Supplementary Note: Sequential edits to a nanobody against DUF6741 domain-containing protein

The target was the DUF6741 domain-containing protein from Agaricales, shown here as a sequence that may be one domain of it.

Target sequence: MPHLTGLNQHPFSTFRQIRFKRKGAFSAGVTLAEAQAHIRLSHNDHYTIYDLNADGRGTIHLSVTWNGYPQMAYQIPLDSRTGRFSLETLARRISRACVHYLQSNGIPVARDRIELHHIEEVTHGVWQPMLRAI

Starting nanobody (VHH), with residues numbered sequentially along the chain: QVQLQESGGGLVQPGGSLRLSCAASGSTDRIIFVGWYRQAPGKQREQVATIWSSGPPYYADSVKGRFTISRDNAKNTVYLQMNSLKPEDTAVYYCNALTRIAPGIGLYSWGQGTQVTVSS

Computed backbone of the complex, before any changes:
């Protein structure tokens, strides 16, 4: 049975997180389907490539883990023009990577039944999506 | 793809030093980075240090100034030099590697882990 990455809380750490909250919503969380449909997000233009420790090409790595399946990473370009990037575009690309991971491993979970809550940096420039089955 | 073998763990007194080794074999020319992680009993696994195929290494705040990650490309081995060890450094230490398998897509490999115990 696949094990989804849930919300992780470390009592001794201040990990950087980027939350995905629909514009006008009370709480964070968008489904992978919503993210691919380019849903509007709060704070869409508030982040820079430096906030995500992007490399010199404006790219980060997304590390995807599901229990019982290989841990993989996806190179995600941020496509910044002035050092800022669209959080909506990032969410869409994260969703595409997560869907690719699920499909490549034969995991039969629908895009509208997986919620992306946030990404958390696990090492410099490498981020992990916090996903929940709903 | 890539197989990883850790060594160099053991029992050491506080203030002492150890050097961990992560020997890589297989498709080592495609390694994007090698990282060291640790897991104490009852705690989640945490990042210690990462060395990329290019660019500077990165360290967790808790080990900066005490630990040094380095690479010997001739031996396909990554080292973690651990100095000024403290009881809170006690953990199983794992290495991993991210290896390119397709454009923009990588695969992680994990070692089996090596125990480090810091105690009087």
């Amino acid at each position: 049975m696949p094990h989804l990455t849930g919300l992780n809380q470390h009592p001794f750490s201040t990990f950087r997180q980027i939350r995905f909250k629909r514009k006008g919503a009370f709480s964070a969380g968008v489904t992978l389907a919503e993210a691919q449909a380019h849903i509007r997000l709060s704070h869409n233009d508030h982040y820079t490539i430096y906030d995500l420790n992007a490399d010199g090409r404006g790219t980060i790595h997304l590390s995807v883990t599901w229990n019982g399946y290989p841990q993989m990473a996806y190179q995600i370009p941020l496509d910044s023009r002035t050092g800022r990037f669209s959080l909506e575009t990032l969410a869409r690309r994260i969703s595409r990577a997560c869907v690719h991971y699920l499909q490549s491993n034969g995991i039969p979970v629908a895009r509208d039944r997986i919620e992306l809550h946030h990404i958390e940096e696990v090492t410099h420039g490498v981020w992990q999506p916090m996903l929940r089955a709903i | 793809q890539v197989q990883l073998q850790e060594s160099g763990g053991g029992l050491v007194q506080p203030g002492g030093s150890l050097r961990l080794s992560c020997a890589a074999s297989g498709s080592t020319d495609r390694i994007i980075f090698v990282g060291w992680y640790r897991q104490a009993p009852g705690k989640q696994r945490e990042q210690v240090a990462t060395i990329w195929s290019s660019g500077p290494p990165y360290y967790a705040d808790s080990v900066k100034g005490r630990f040094t990650i380095s690479r010997d490309n001739a031996k396909n081995t990554v080292y973690l030099q651990m100095n000024s060890l403290k009881p809170e450094d006690t953990a199983v230490y794992y290495c991993n590697a991210l290896t390119r398998i397709a454009p923009g897509i990588g695969l992680y490999s994990w070692g089996q882990g090596t125990q480090v115990t810091v105690s009087s």

Every structure and every verdict below was computed, not measured, so "favored" and "disfavored" describe predictions about the interface and not observed binding.

1. The first candidate carried Y108N, an edit in CDR3 of the starting design, which served as the template. The predicted effect was strongly negative. In the template, Tyr108 packed against target residues Ser63, Gln71, Met72 and Ala73, and its backbone hydrogen-bonded with the backbone of target Gln71. With Asn108 the model did not settle on a reliable pose, so no replacement contacts could be read. A likely reason is that Asn, small and polar, lacks the aromatic ring that covered this patch. The starting design remained the template.

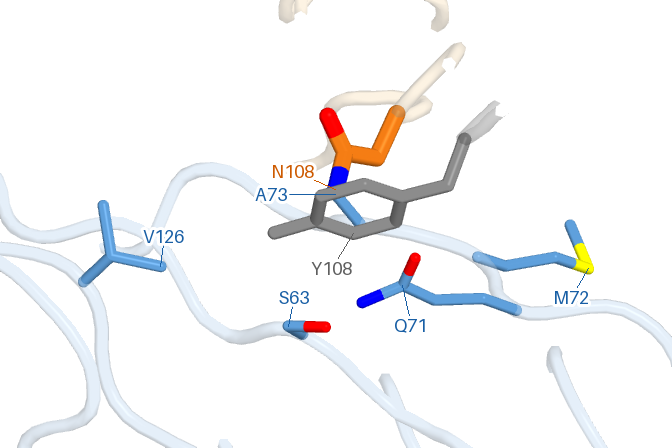
Close-up of Y108N with target residues Ser63, Gln71, Met72, Ala73 and Val126 in blue, the old side chain in gray and the new one in orange. Here and below, any dashes link polar atoms that lie close in one sampled model; the text counts only contacts that most of the models share.

2. The next candidate combined T50N in CDR2 with G106Y in CDR3, and the pair was strongly favored by the calculation. Thr50 had hydrogen-bonded to target Thr123, and Asn50 held no steady contact. At position 106, the backbone hydrogen bond with the backbone of target Ala73 was kept, while the new Tyr side chain packed on target His61 and Ala73. The pose also shifted: Tyr37 and Arg45 of the binder reached target Phe12, Ile105 reached target His100, and Phe33 lost its packing on target Val126. The added aromatic surface of Tyr106 probably helped, but this candidate alone could not separate the two edits. Both were carried into the new template.

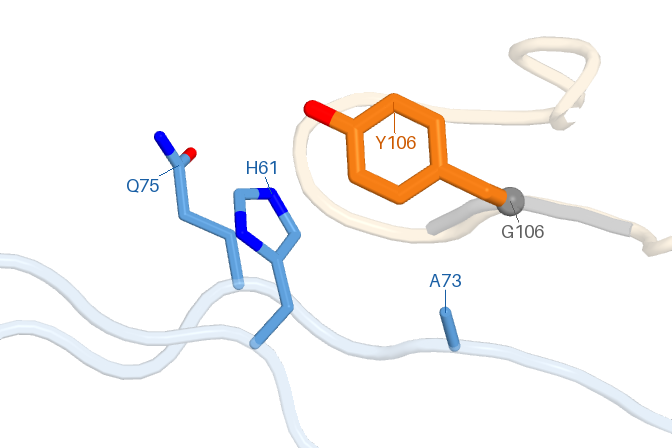
Close-up of G106Y with target residues His61, Ala73 and Gln75.

3. Y106L + Y108L replaced both CDR3 tyrosines, and the calculation disfavored the candidate by a wide margin. In the template, Tyr106 packed on target His61 and Ala73. Tyr108 covered target Ser63, Gln71, Met72 and Ala73 and also hydrogen-bonded to Ser63. Both residues made backbone hydrogen bonds to the target as well. No dependable pose emerged for the leucine pair. Leu is nonpolar but has neither an aromatic ring nor a hydroxyl, which may be why it was a poor substitute; the share of each position stayed unresolved. The template was unchanged.

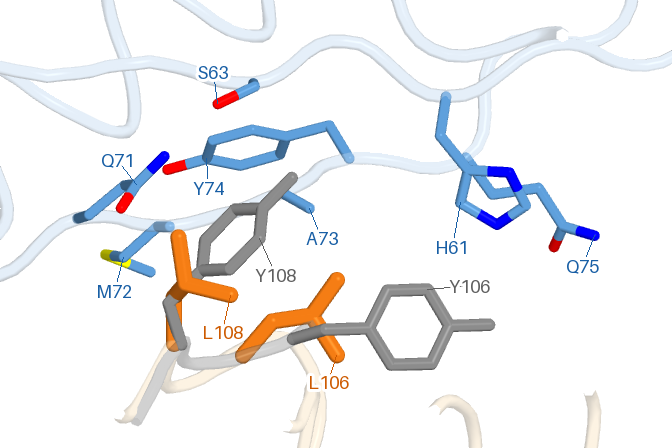
Close-up of Y106L and Y108L, laid onto the earlier design's pose, with target residues His61, Ser63, Gln71, Met72, Ala73, Tyr74 and Gln75.

4. Y106H + Y108F altered the same two positions but kept an aromatic ring at each. The predicted effect was again strongly negative. The contacts at stake were those of the two tyrosines: Tyr106 against target His61 and Ala73, and Tyr108 against the stretch from Gln71 to Ala73 and Ser63. The candidate's placement was too uncertain to show what became of them. Both edits removed a tyrosine hydroxyl, so aromaticity alone may not have been enough here, although the pair did not show which loss mattered. The template stood.

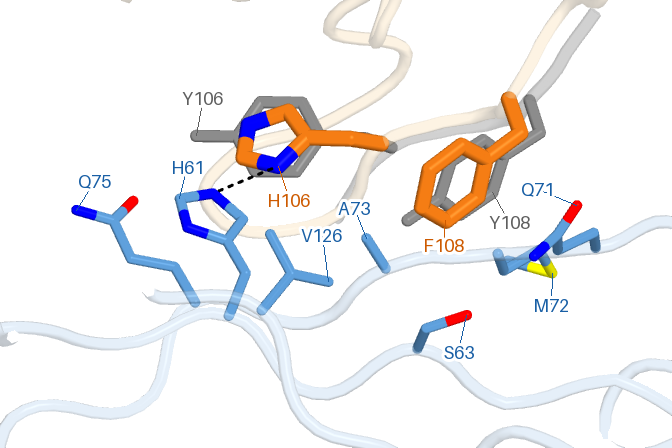
Close-up of Y106H and Y108F with target residues His61, Ser63, Gln71, Met72, Ala73, Gln75 and Val126.

5. I105T + Y108L was heavily disfavored by the calculation. Ile105, in CDR3, had packed on target Tyr74 and His100, while Tyr108 held its broad contact with target Ser63, Gln71, Met72 and Ala73. Neither new side chain could be placed with confidence. Thr is smaller and more polar than Ile, and Leu lacks the ring of Tyr, so the candidate probably gave up packing at both sites. The result could not be assigned to either edit, and the template was retained.

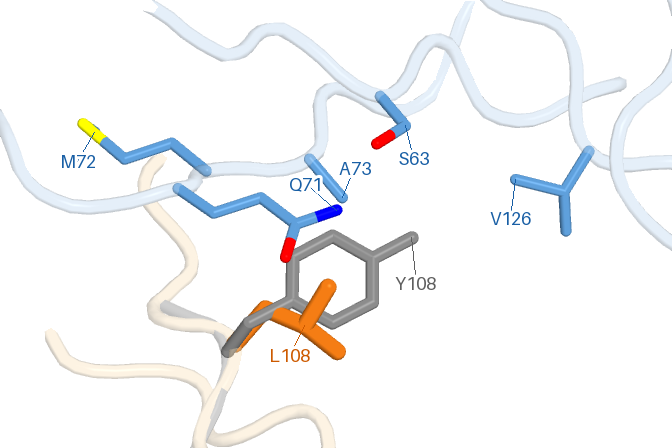
Close-up of Y108L, from the pair with I105T, laid onto the earlier design's pose with target residues Ser63, Gln71, Met72, Ala73 and Val126.

6. G104E changed a single CDR3 glycine, with a strongly negative predicted effect. Gly104 had contributed through its backbone, which hydrogen-bonded with the backbone of target Gln75. Once Glu was introduced, the model no longer gave a trustworthy arrangement. Glycine has no side chain, so the likeliest problem was the need to fit a long, charged group where there had been none. Gly104 stayed in the template.

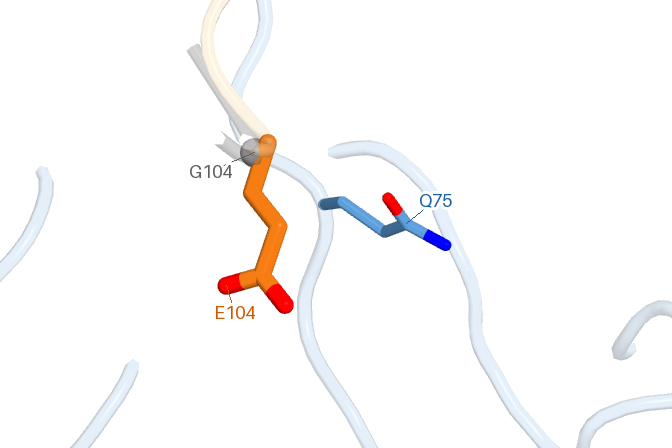
Close-up of G104E with target residue Gln75.

7. Y106I tested position 106 by itself, and the calculation disfavored it strongly. The template's Tyr106 lay against target His61 and Ala73 and paired through its backbone with the backbone of Ala73. The Ile candidate had no well-defined pose, so whether that pairing survived is unknown. Ile is hydrophobic but not aromatic, which may have made it a weaker partner for His61. Because this was a single edit, the predicted loss belonged to position 106 alone. Tyr106 was kept.

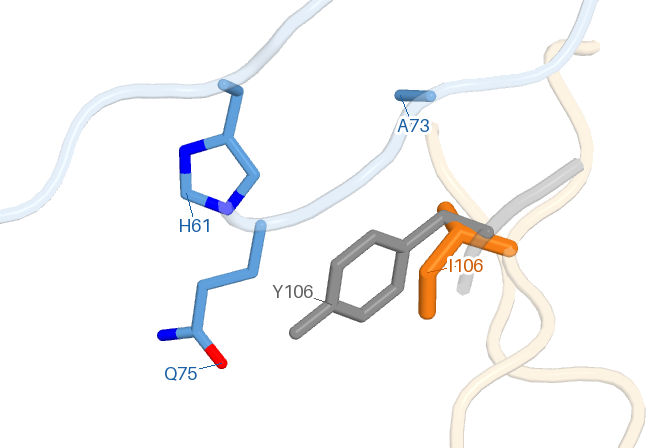
Close-up of Y106I, laid onto the earlier design's pose, with target residues His61, Ala73 and Gln75.

8. G104E + Y106V joined two CDR3 edits, and the predicted effect was strongly negative. Gly104 had supplied the backbone hydrogen bond with target Gln75, and Tyr106 had supplied packing on target His61 and Ala73 plus its own backbone bond with Ala73. The prediction for the double edit was not firm enough to read contacts from. The charged side chain at 104 had already been disfavored alone, and small, aliphatic Val would be expected to cover less of the target than Tyr. How much Val added to the loss was not isolated. Neither edit was carried forward.

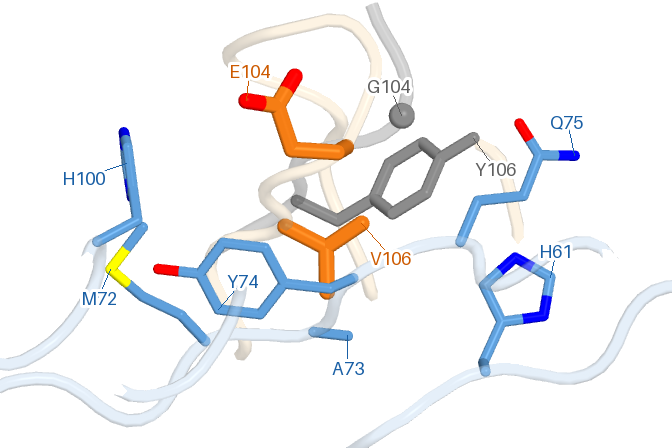
Close-up of G104E and Y106V, laid onto the earlier design's pose, with target residues His61, Met72, Ala73, Tyr74, Gln75 and His100.

9. L98F enlarged a hydrophobic CDR3 residue, and the candidate was strongly disfavored by the calculation. Leu98 had packed on target Ala73, a small residue. With Phe98 the binder could not be positioned reliably. Both side chains are nonpolar, so a change in size and shape is the more plausible cause than a change in polarity. The template kept Leu98.

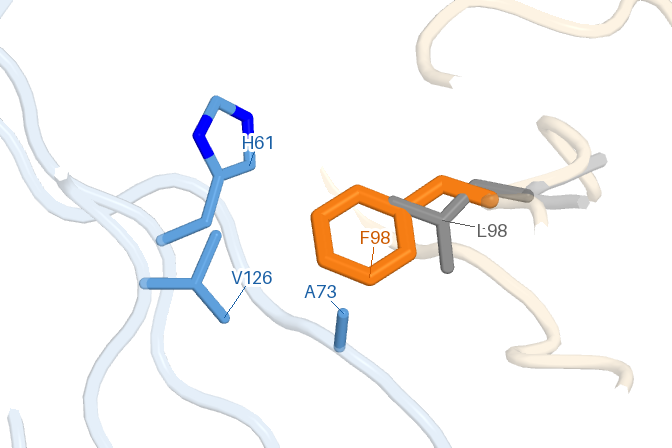
Close-up of L98F with target residues His61, Ala73 and Val126.

10. N50T restored the threonine of the starting design in CDR2, and the predicted effect was positive. The contacts did not explain the gain, since neither Asn50 nor Thr50 held a steady contact with the target in these two models. The candidate was nevertheless informative: it differed from the starting design only by G106Y. The large gain seen earlier therefore did not need T50N, and G106Y accounted for it. The template now carried Thr50 and Tyr106.

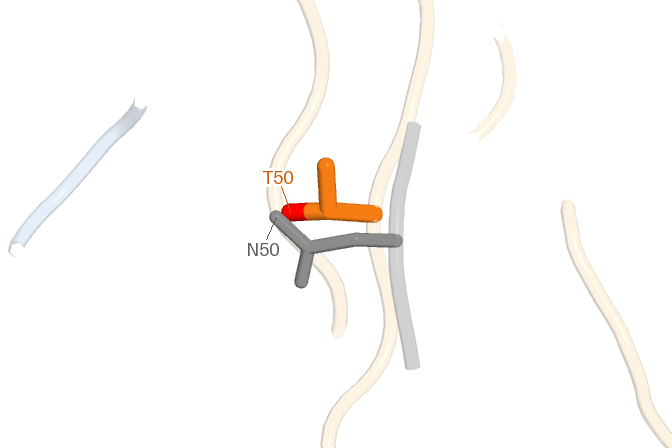
Close-up of N50T, with no target residue close enough to be drawn.

11. R30S, in CDR1, was neutral: the calculation neither favored nor disfavored it to any meaningful degree. Arg30 had no steady contact with the target, and Ser30 had none either. Exchanging a long, charged side chain for a small, uncharged one at a position away from the interface would be expected to matter little. The template was left as it was, with Arg30.

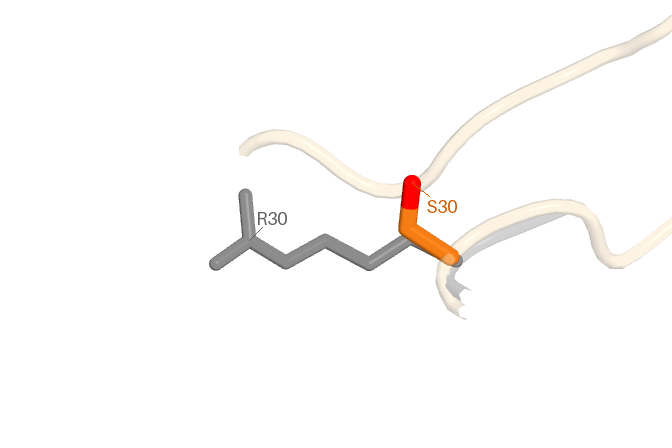
Close-up of R30S, with no target residue close enough to be drawn.

12. L98Y returned to position 98, and its predicted effect was strongly negative. As before, the contact in question was the packing of Leu98 on target Ala73, and the Tyr candidate gave no pose that could be relied on. Tyr, like Phe, is larger than Leu and aromatic, so the site may simply have had little room for a bulky ring. Leu98 remained.

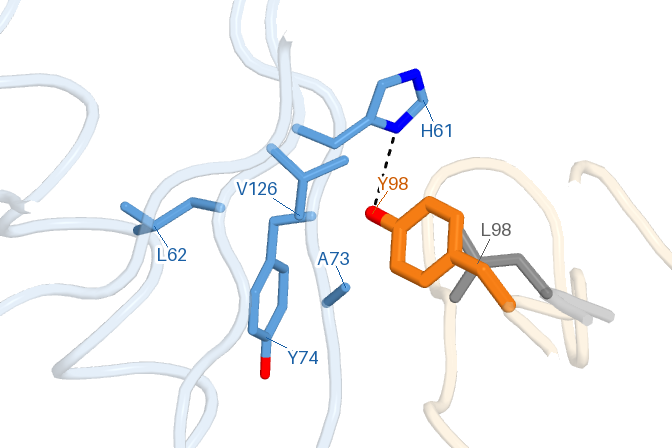
Close-up of L98Y with target residues His61, Leu62, Ala73, Tyr74 and Val126.

13. W52Q + Y108V paired a CDR2 edit with one in CDR3, and the calculation disfavored it strongly. Here the contacts could be followed. Trp52 had packed on target His61, whereas Gln52 held nothing steadily. Val108 kept the backbone hydrogen bond with target Gln71 and still packed on Gln71 and Met72, but the contacts with Ser63 and Ala73 were gone. The pose shifted, and Tyr37 and Gln47 lost their contacts with target Thr123, as did Gln47 its hydrogen bond to the backbone of His124. Two large aromatic side chains had been replaced by smaller ones, which probably cost packing, though the edits were not separated. The template did not change.

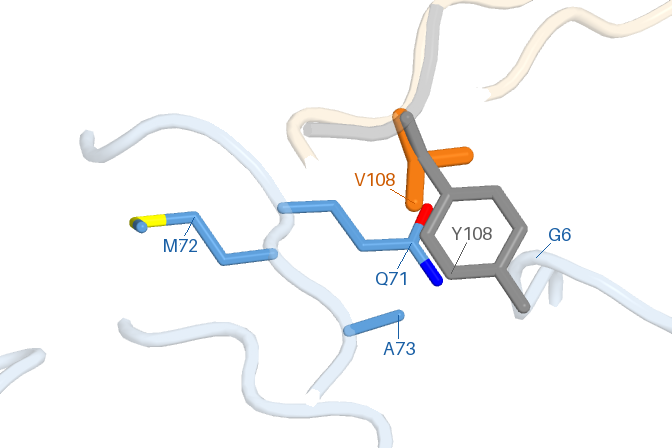
Close-up of Y108V, from the pair with W52Q, showing the old binder laid onto the new pose with target residues Gly6, Gln71, Met72 and Ala73.

14. Y108T was a single edit in CDR3 with a strongly negative predicted effect. Tyr108 had packed on target Ser63, Gln71, Met72 and Ala73, and Thr108 left the pose unresolved. Thr retains a hydroxyl but has no ring, which suggests that a hydroxyl by itself could not stand in for the aromatic surface. Tyr108 was retained.

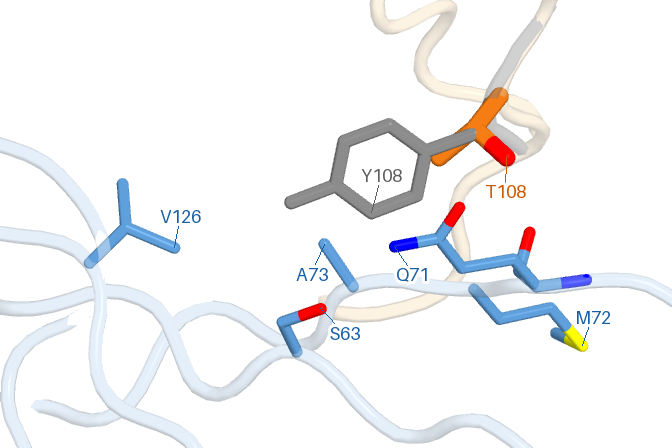
Close-up of Y108T, laid onto the earlier design's pose, with target residues Ser63, Gln71, Met72, Ala73 and Val126.

15. F33L, in CDR1, was favored by the calculation. Phe33 had no steady contact in the template, and Leu33 made only marginal ones with target Thr123 and Val126. The clearer changes were nearby: Ile32 packed on target His61, and Thr50 both hydrogen-bonded to and packed on target Thr123. In exchange, Tyr37 and Gln47 lost their contacts with Thr123, and Gln47 its hydrogen bond to the backbone of His124. The smaller Leu may have allowed this rearrangement, since its own contacts were too slight to explain much. Leu33 joined Thr50 and Tyr106 in the new template.

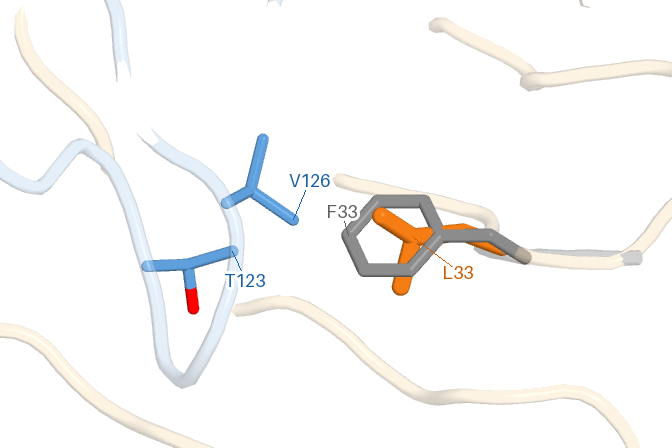
Close-up of F33L with target residues Thr123 and Val126.

16. W52Y + Y108S was strongly disfavored by the calculation. In the template, Trp52 packed on target His61 and Val126, while Tyr108 packed on Ser63, Gln71 and Met72 and hydrogen-bonded to Ser63. The candidate's pose was too poorly defined for any of these to be traced. Ser offers far less surface than Tyr, a probable contributor, but the effect of Tyr at position 52 could not be judged separately. The template was not replaced.

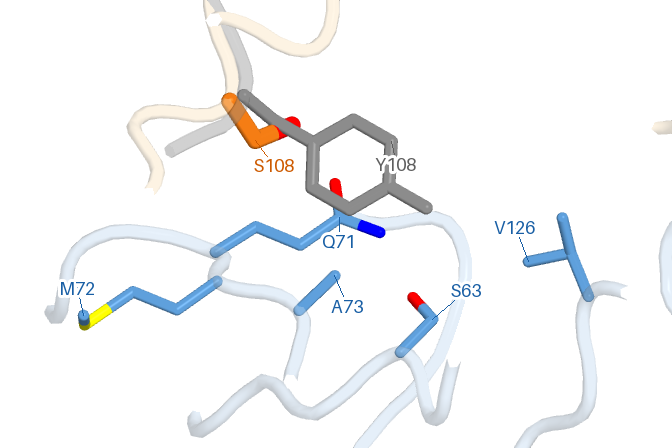
Close-up of Y108S, from the pair with W52Y, laid onto the earlier design's pose with target residues Ser63, Gln71, Met72, Ala73 and Val126.

The overall best design was thus the starting nanobody with F33L + G106Y, strongly favored over the start by the calculation.

Final sequence: QVQLQESGGGLVQPGGSLRLSCAASGSTDRIILVGWYRQAPGKQREQVATIWSSGPPYYADSVKGRFTISRDNAKNTVYLQMNSLKPEDTAVYYCNALTRIAPGIYLYSWGQGTQVTVSS

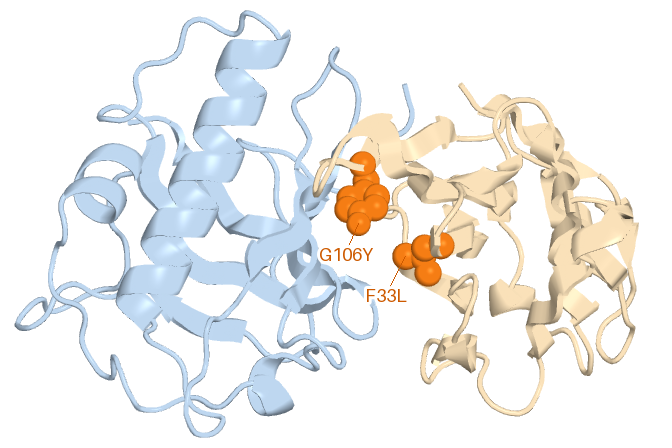
The whole final complex, with the target in pale blue, the binder in pale orange, and the side chains that differ from the start, Leu33 and Tyr106, as orange spheres.

What this target wants from a binder

The predictions favor a CDR3 that runs along target residues Gln71 to Gln75, pairing backbone to backbone through positions 104, 106 and 108. Tyr was the best choice found at 108, where Asn and Thr each failed alone and Leu, Phe, Val and Ser failed in pairs. Tyr was also preferred at 106, over Gly and Ile in direct comparisons; Leu, His and Val were tried there only alongside other edits. Position 104 should stay Gly, and a charged Glu is best avoided. Position 98 suits a mid-sized aliphatic Leu against target Ala73, not Phe or Tyr.

Around this core, Trp52 covers target His61 and Val126, and Ile105 packs on target Tyr74. Both are worth keeping, although their replacements were tested only together with changes at 108. Thr was preferred to Asn at 50, and Leu to Phe at 33, for reasons the contacts explain only in part. Position 30 tolerated either Arg or Ser and appears free to vary.